# A nanobody interface with an actinomycete SMI1/KNR4 family protein

## The starting design

The target was an SMI1/KNR4 family protein from Actinomycetes, possibly a single domain of it, and the binder was a 122-residue nanobody (VHH).

Target sequence: MTTPNTDPAARIREIFAGAVSDGLRADSVRGASDAEIDGWAAEQGARAVPEAVREVLRLIGRDHGLWLAGSSLGVGAVQRDAKNHLLATLTTMNDPLEDPEGALVLVEHQSYTFHVVDGAKTDLPDPPVWLVTEGEGAEEQWESVSSWFRAITPDVARYRERLEVMQELGRRRIPDWAQYIEPR

Starting nanobody: QVQLQESGGGLVQAGGSLRLSCAASGNIISKKPVGWYRQAPGKEREFVASISALGSTYYADSVKGRFTISRDNAKNTVYLQMNSLKPEDTAVYYCAVIRRIVNPFEEEYFYWGQGTQVTVSS

Predicted structure:
């Protein structure tokens, strides 16, 4: 059973549409096919793909643009080696995951930060997301994939505001992240 | 309070080499990821290299094959070996103990160093 107005895929699409409405270039991202998503999950040893994870990857899974730019996110960037790095990192702490072998790594940044769905929860439509941090531990940072996606979605309006200030100050260099934002 | 100390910067001819060191008191480096960043005049700080506590290394495309990051946990020190230096590598180099990544443009750090100047003459 779901709560009213809580279809995880619809919520994910609404969050994405909000970013585009605020000025994100729609062509700055690229989604993955269901076949790519299934292969990606199987390579990680996951038994299923949560509905919310699938929708995120359908939207940005091949090229995640401004979403955590500089990190590995999605089907092309997060592969078995990221999973192996997660598993090694978990041996350095009191591992709270119920099924680390079946876990899905959504994000990996340089082997020290991981955003993870526990393998025991991959059959849920919108499961919690763990933050695993080298030297600090693992915690269930986001109660759901949809809340995780909202939290990592760039504040495009704030980035546009920053560009306007830089232009008003006469700065000649345009930041690399400006490429993801619609020109005026 | 606790600070990171970079050393090893200086003036070098193009094609030359330098080794930067990042050291701290205590064990704040030995179980944490450490990164090297650089900032040239009039430019934003950019990522150069990082090393996880478990030894995985990453490099910006502009330095791959020329720079090597390493750590010596017994000395609580991280190094950046810079070979085949180019004038474009001229910058102040900073090390940082990294906490986590939430937004790559607004990364969270525990500690930053004060920086060491690297100048590569043509």
């Amino acid at each position: 059973m779901t709560t009213p107005n809580t279809d995880p895929a619809a919520r994910i699409r609404e969050i994405f549409a909000g970013a585009v409405s605020d000025g994100l270039r729609a062509d700055s991202v690229r989604g993955a096919s269901d076949a790519e998503i299934d292969g990606w999950a199987a390579e990680q040893g996951a038994r299923a793909v949560p509905e919310a994870v699938r929708e995120v990857l359908r939207l940005i899974g091949r090229d995640h643009g401004l979403w955590l730019a500089g990190s590995s996110l999605g089907v092309g960037a997060v592969q078995r080696d990221a999973k192996n790095h997660l598993l090694a990192t978990l041996t350095t702490m009191n591992d709270p995951l119920e099924d680390p072998e079946g876990a899905l790594v959504l994000v990996e940044h340089q082997s020290y930060t991981f955003h993870v769905v526990d393998g025991a929860k991959t059959d849920l439509p919108d499961p919690p997301v763990w933050l695993v941090t080298e030297g600090e531990g693992a915690e269930e940072q986001w109660e759901s994939v949809s809340s995780w996606f909202r939290a990592i979605t760039p504040d495009v309006a704030r980035y546009r505001e920053r560009l306007e200030v830089m232009q008003e100050l006469g700065r000649r260099r345009i930041p690399d992240w400006a490429q993801y934002i619609e020109p005026r | 309070q606790v600070q990171l100390q970079e050393s090893g910067g200086g003036l070098v001819q193009a094609g030359g080499s330098l080794r930067l060191s990042c050291a701290a008191s205590g064990n704040i480096i030995s179980k944490k990821p450490v990164g090297w960043y650089r900032q040239a005049p009039g430019k934003e700080r950019e990522f150069v290299a990082s090393i996880s506590a478990l030894g995985s290394t990453y490099y910006a495309d502009s330095v791959k094959g020329r720079f090597t990051i390493s750590r010596d946990n017994a000395k609580n020190t991280v190094y950046l070996q810079m070979n085949s230096l180019k004038p474009e590598d001229t910058a102040v180099y900073y090390c940082a103990v990294i906490r986590r990544i939430v937004n790559p443009f607004e990364e969270e750090y525990f500690y930053w160093g004060q920086g060491t100047q690297v100048t590569v003459s043509s």

Residues are numbered sequentially along each chain, without an antibody scheme. All structures and outcomes came from computational prediction, and none was measured in an assay.

All three of the nanobody's complementarity-determining regions (CDRs) met the target. CDR1 lay against target Tyr112 and Gly135. CDR2 covered the loop residues Gln110, Ser111 and Glu134 and reached a helix at Ala88 and Thr92. CDR3 crossed strand residues including His109, Tyr112, Leu131 and Glu136, and extended to Leu68 and Tyr159. Each round altered the parent, meaning the best design up to that point, and was judged against it.

## The base and tip of CDR3

Round 1 tested p.Ile98Leu at the base of CDR3, where isoleucine packed against target Tyr112. Of the two designs, the variant was the better predicted binder, and it became the parent. Leu98 kept that contact. Binder Arg99 and Arg100 gained backbone hydrogen bonds to target Tyr112 and Glu136, respectively, while binder Phe110 left Glu136. Moving the side-chain branch away from the backbone may have let the loop settle more closely.

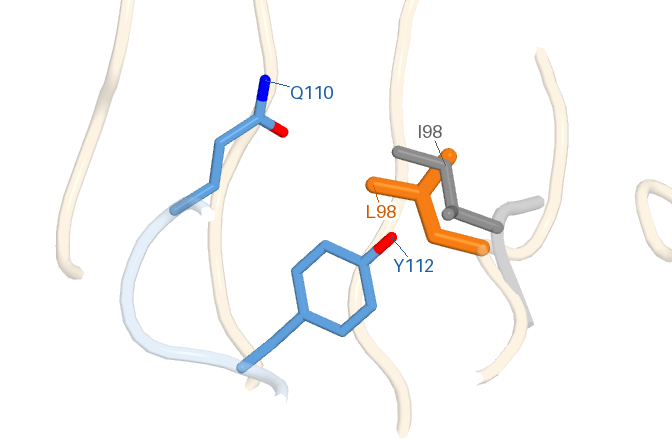
The p.Ile98Leu site with target Gln110 and Tyr112, showing the old side chain in gray, the new one in orange and target residues in blue. The close-ups each come from a single predicted structure, whose polar contacts are dashed; the discussion ignores those that don't recur across predictions.

Round 2 introduced p.Pro104Met at the CDR3 tip, where the parent's proline rested on target Ile152. The computed verdict was essentially unchanged binding, and proline was kept. Met104 lay against target Leu66 and Ala69 instead, and binder Arg100 lost its backbone hydrogen bond to Glu136. One nonpolar contact had apparently been traded for another of similar value.

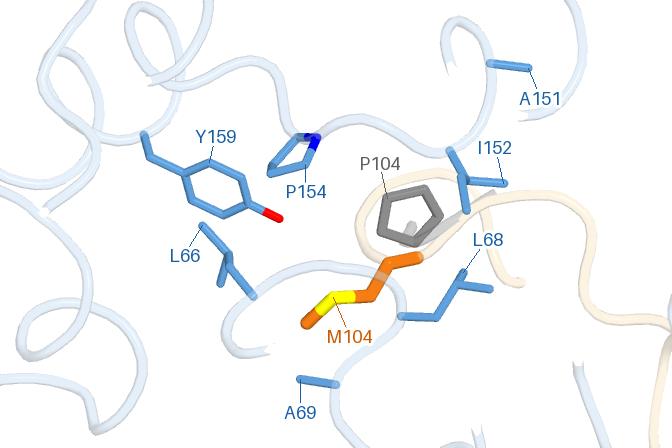
The p.Pro104Met site with target Leu66, Leu68, Ala69, Ile152 and Tyr159.

## CDR2 and the adjoining helix and loops

In round 3, p.Leu54Asn replaced a leucine that packed against target Ala88 and hydrogen-bonded through its backbone to Glu134. The mutant's predicted binding was greatly diminished. Asn54 only grazed target His85 and Glu134, and the salt bridge to Glu136 passed from binder Arg99 to Arg100. A shorter, polar amide was probably a poor substitute for leucine against the helix.

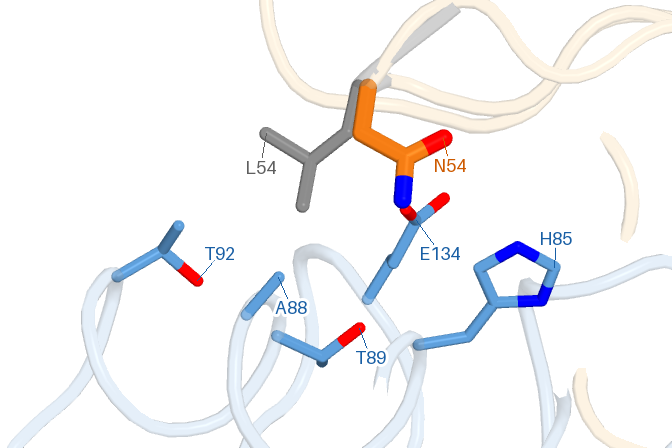
The p.Leu54Asn site with target His85, Ala88, Thr92 and Glu134.

Round 4 applied p.Ser50Asn to a serine that hydrogen-bonded to target Gln110. Between parent and variant, the prediction favored the parent. Asn50 still made a hydrogen bond to Gln110 and also packed against it, but binder Arg100 lost its backbone bond to Glu136 and a salt bridge to Glu139. The extra bulk may have shifted the binder enough to cost more than it added.

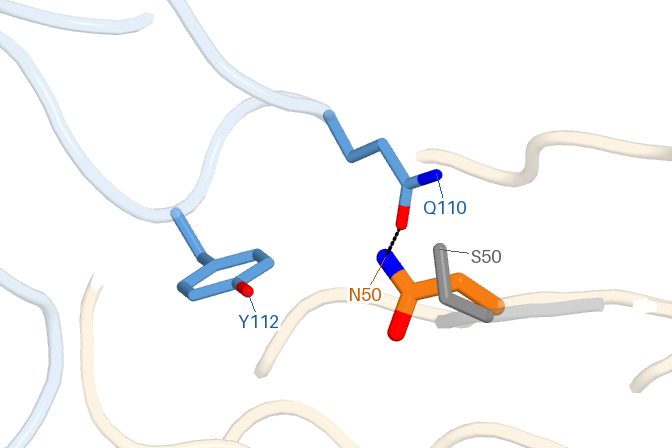
The p.Ser50Asn site with target Gln110 and Tyr112.

Round 5 examined p.Ser52Lys, at a serine lying against target Ser111. The verdict was a large reduction in predicted binding. The variant could not be placed on the target with confidence, so its contacts were unknown. Plausibly, a site occupied by serine had no room for a long, charged side chain.

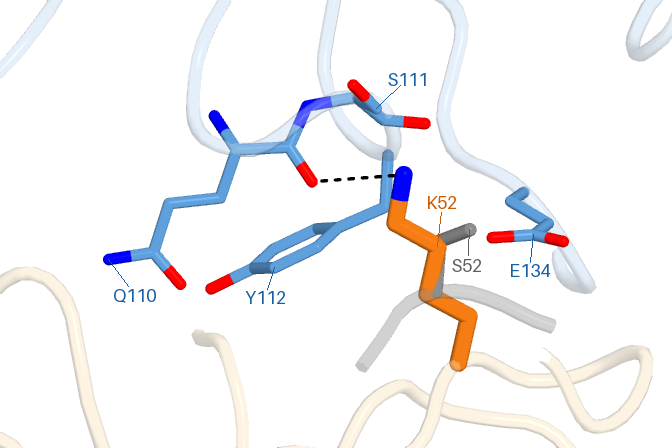
The p.Ser52Lys site with target Gln110, Ser111, Tyr112 and Glu134.

## CDR3 and CDR1 around target Tyr112

In round 6, p.Arg99Ile changed a CDR3 arginine that formed a salt bridge with target Glu136 and a backbone hydrogen bond with Tyr112. Modelled binding was diminished in this mutant. Ile99 merely packed against Glu136, and the backbone bonds of both positions 99 and 100 were lost. Binder Lys32 took up a salt bridge with Glu136, which apparently did not compensate for the arginine.

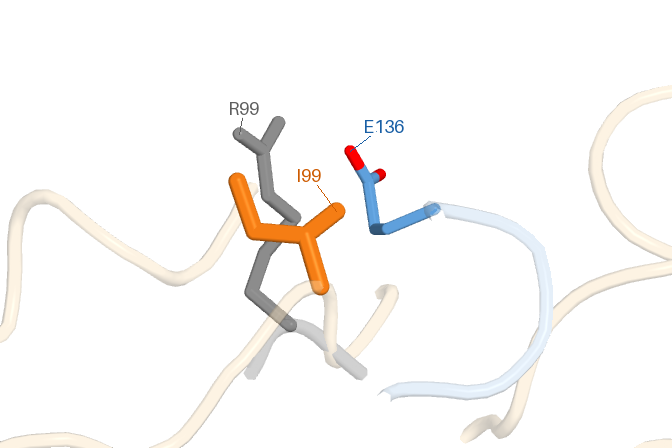
The p.Arg99Ile site with target Glu136.

Round 7 tested p.Pro33Ala in CDR1, where proline touched target Tyr112 and Glu134. Of the pair, the variant was expected to bind better, and it became the parent, carrying Leu98 with it. Ala33 touched only Tyr112, and binder Lys31 gained a backbone-to-backbone hydrogen bond with target Gly135. Binder Arg100 lost its contact with Thr133 and its backbone bond to Glu136. Removing the proline ring may have allowed CDR1 to approach the Gly135 loop.

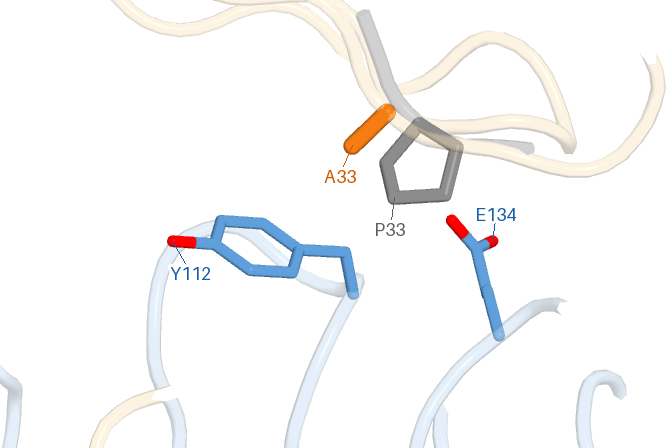
The p.Pro33Ala site with target Tyr112 and Glu134.

## Contacts of CDR2 and CDR3 across the site

Round 8 combined p.Tyr58Phe and p.Ile101His. Tyr58 in CDR2 packed against target Gln110 and Ser111 and hydrogen-bonded to the latter. Ile101 in CDR3 packed against target His109 and Thr113, with a backbone bond to His115. The computed verdict on the pair was sharply reduced binding. Phe58 kept its packing but, lacking a hydroxyl, lost the hydrogen bond. His101 exchanged the Thr113 contact for a hydrogen bond to Ser71, and binder Arg100 lost its salt bridge to Glu139. Either substitution, or both, could have been responsible.

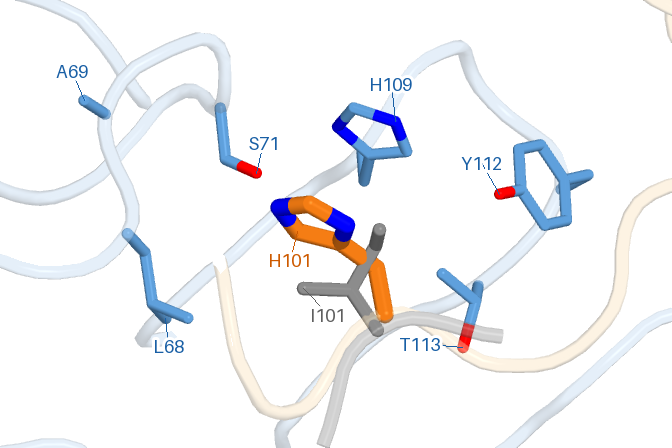
The p.Ile101His site with target Ser71, His109, Tyr112 and Thr113.

Round 9 paired p.Ser52Val with p.Leu54Val in CDR2. Ser52 rested on target Ser111, while Leu54 packed against Ala88 and Thr92 and made its backbone bond to Glu134. Predicted binding of the double mutant was greatly diminished, and no reliable arrangement of the complex emerged. Valine might have been too bulky at 52 or too short at 54, consistent with the earlier single substitutions, but the effects could not be separated.

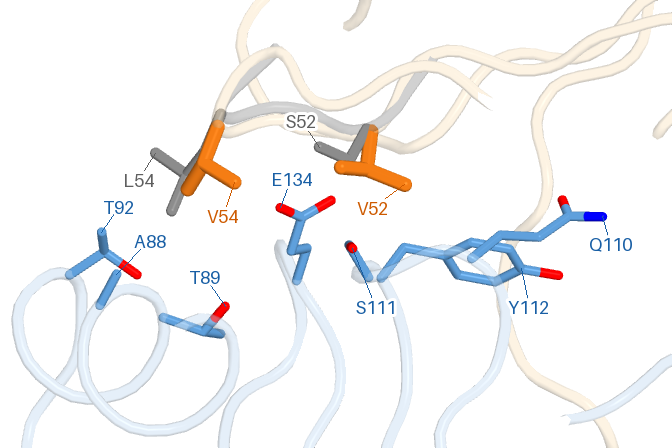
The p.Ser52Val and p.Leu54Val variant superimposed on the parent's pose, with target Ala88, Thr92, Ser111 and Glu134.

In round 10, p.Arg100Glu reversed the charge of a CDR3 residue that lay on target Leu131 and formed a salt bridge with Glu139. Of the two, the parent was by far the better predicted binder. The variant's position on the target was uncertain. A carboxylate introduced near target Glu136 and Glu139 would probably have been repelled.

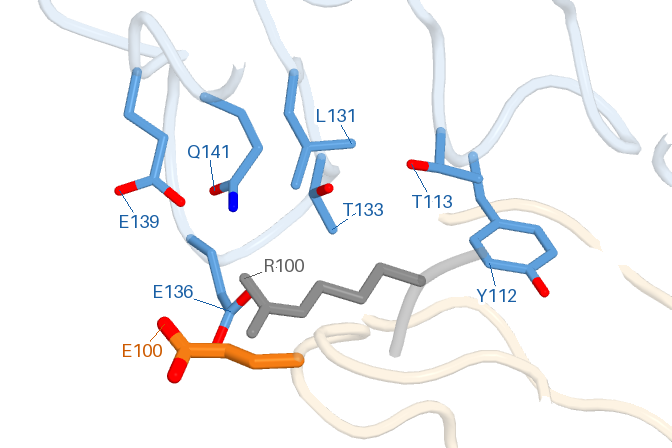
The p.Arg100Glu variant superimposed on the parent's pose, with target Leu131, Glu136 and Glu139.

Round 11 returned to the base of CDR3 with p.Leu98Trp, replacing the leucine that packed against target Tyr112. The modelled verdict was much reduced binding. Trp98 still touched Tyr112, but binder Arg99 lost its salt bridge to Glu136 and binder Val102 came away from target Trp142. The large indole probably displaced the loop, suggesting that this site suited a medium-sized side chain.

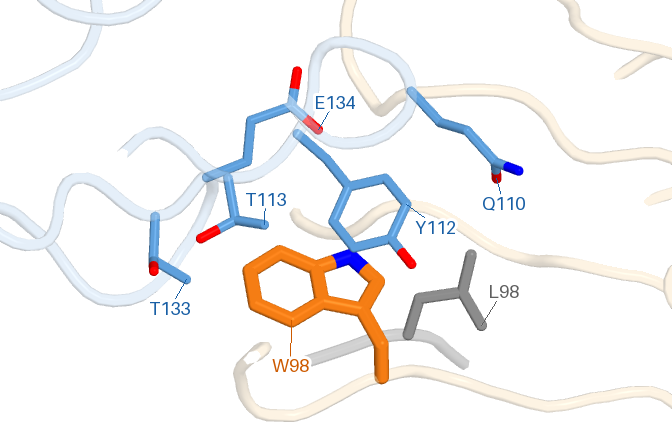
The p.Leu98Trp site with target Gln110, Tyr112, Thr113, Thr133 and Glu134.

## CDR2 beside target Ser111

Round 12 introduced p.Ser56Thr at a serine in only marginal contact with target His85 and Ser111. The mutant's predicted binding was roughly preserved, and the parent was retained. Thr56 packed against Ser111, but this added contact at the edge of the interface seemed to contribute little.

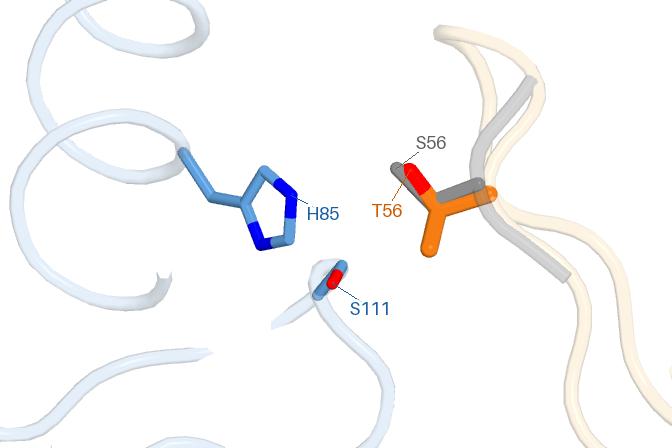
The p.Ser56Thr site with target His85 and Ser111.

In round 13, p.Ser56Gly removed the side chain of the same lightly engaged serine. Neither parent nor variant was clearly the better predicted binder, and serine again stayed. Gly56 just brushed target Ser111, and binder Ser52 lost its contact with that residue. Together, the two substitutions suggested that position 56 bore little of the interaction.

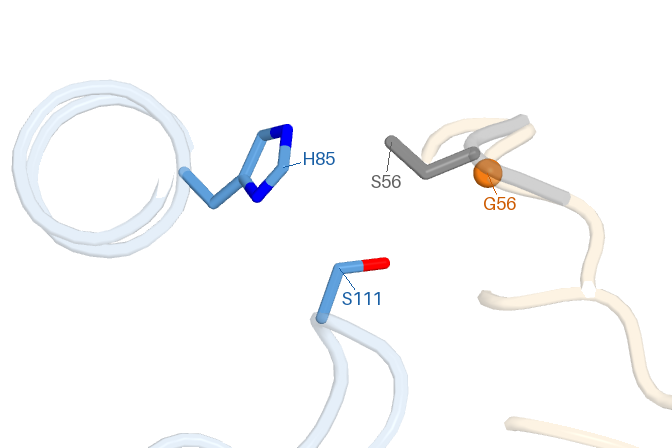
The p.Ser56Gly site with target His85 and Ser111.

Round 14 tested p.Tyr58Leu, at the tyrosine that covered target Gln110 and Ser111 and hydrogen-bonded to Ser111. The verdict was a steep fall in predicted binding, with no trustworthy model of the complex. Leucine lacked both the flat ring and the hydroxyl, either of which may have mattered against this polar loop. Round 8 had not isolated the hydroxyl's role, because it also altered position 101.

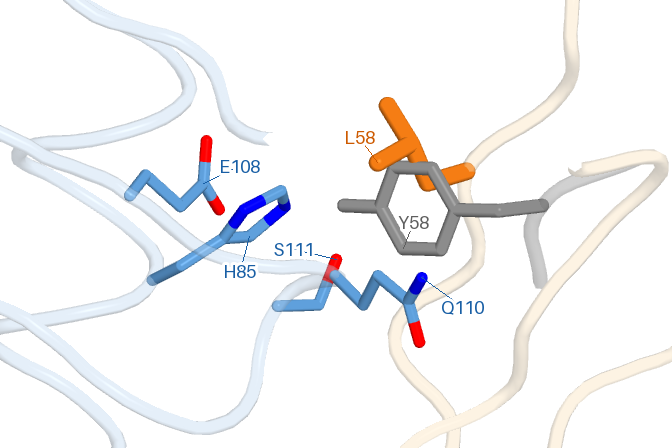
The p.Tyr58Leu site with target His85, Glu108, Gln110 and Ser111.

## CDR1 and CDR3 along the strands and the Gly135 loop

In round 15, p.Ala33Ile enlarged the CDR1 alanine that sat against target Tyr112. Computed binding was severely diminished, and the mutant could not be positioned confidently. Since alanine had also outperformed proline, the space beside Tyr112 probably favored a very small side chain.

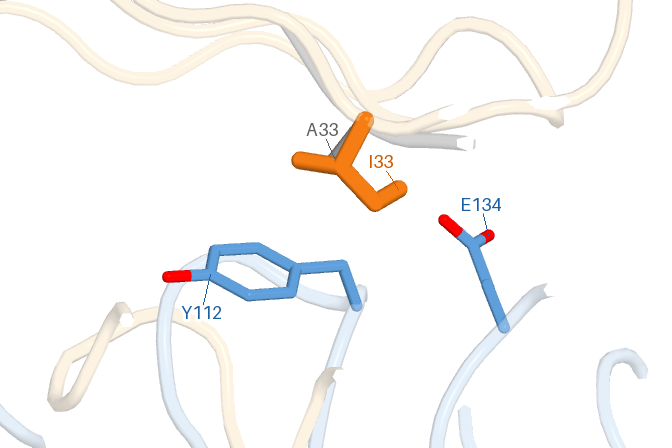
The p.Ala33Ile variant superimposed on the parent's pose, with target Tyr112 and Glu134.

Round 16 applied p.Ile101Leu to the CDR3 isoleucine that packed against target His109 and Thr113 and made a backbone bond to His115. The parent was predicted to be much the better binder of the two. Leu101 kept the His109 and His115 interactions but lost Thr113, as histidine had. Binder Val102 left target Trp142, and Pro104 gained contact with Leu68. Isoleucine's branch near the backbone may have fitted the strand surface better, although these modest changes did not fully explain so large an effect.

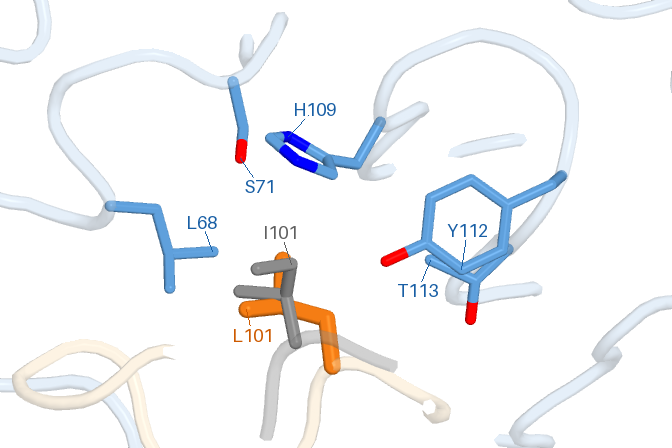
The p.Ile101Leu site with target Leu68, Ser71, His109, Tyr112 and Thr113.

Round 17 combined p.Lys31Asn and p.Lys32Tyr in CDR1. Lys31 made a backbone-to-backbone hydrogen bond with target Gly135, while Lys32 only skimmed Glu134 and Gly135. The verdict was improved predicted binding, and both substitutions were carried forward. Asn31 kept the backbone bond. Tyr32 hydrogen-bonded to the Gly135 backbone and packed against Gly135 and Glu136. An aromatic ring could plausibly lie close to a loop left open by glycine, but neither substitution was tested alone, so the gain belonged to the pair.

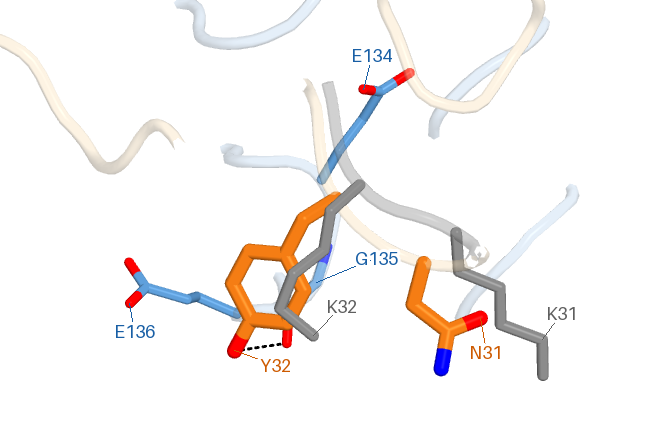
The p.Lys31Asn and p.Lys32Tyr sites with target Glu134, Gly135 and Glu136.

## The complete interface

The best design carried p.Lys31Asn, p.Lys32Tyr, p.Pro33Ala and p.Ile98Leu. It was predicted to bind far better than the starting nanobody, and its interface was modelled with confidence.

Final nanobody: QVQLQESGGGLVQAGGSLRLSCAASGNIISNYAVGWYRQAPGKEREFVASISALGSTYYADSVKGRFTISRDNAKNTVYLQMNSLKPEDTAVYYCAVLRRIVNPFEEEYFYWGQGTQVTVSS

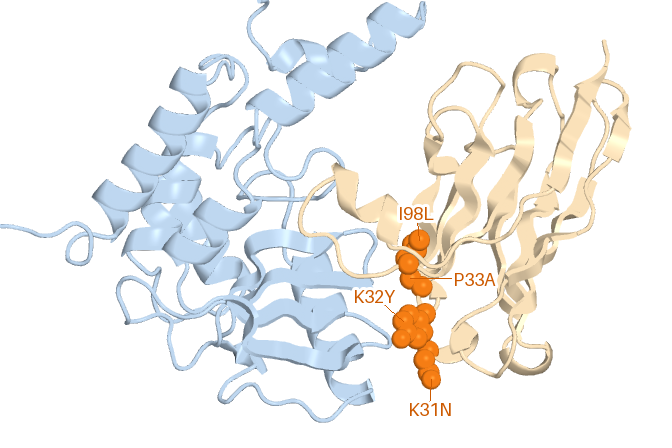
The whole final complex, with the target in pale blue, the binder in pale orange and side chains that differ from the start as orange spheres.

The predictions favored a close fit around target His109 to Thr113 and Glu134 to Glu136. Against Tyr112, they favored a small alanine at binder position 33 and a leucine at 98. The Gly135 loop was best met by Asn31 and Tyr32 together. Positions 99 and 100 favored arginine beside the acidic Glu136 and Glu139, and position 101 favored isoleucine against His109 and Thr113. In CDR2, the preferred residues were small serines at 50 and 52, tyrosine at 58 over Gln110 and Ser111, and a nonpolar leucine at 54 reaching the helix. Positions 56 and 104 tolerated the few alternatives tried.

The predictions argued against added bulk at binder positions 33, 50, 52 and 98, a short polar residue at 54, leucine at 58, loss of the arginine at 99 and negative charge at 100. They also cautioned against treating isoleucine and leucine as interchangeable, since the same exchange helped at position 98 and was very costly at 101.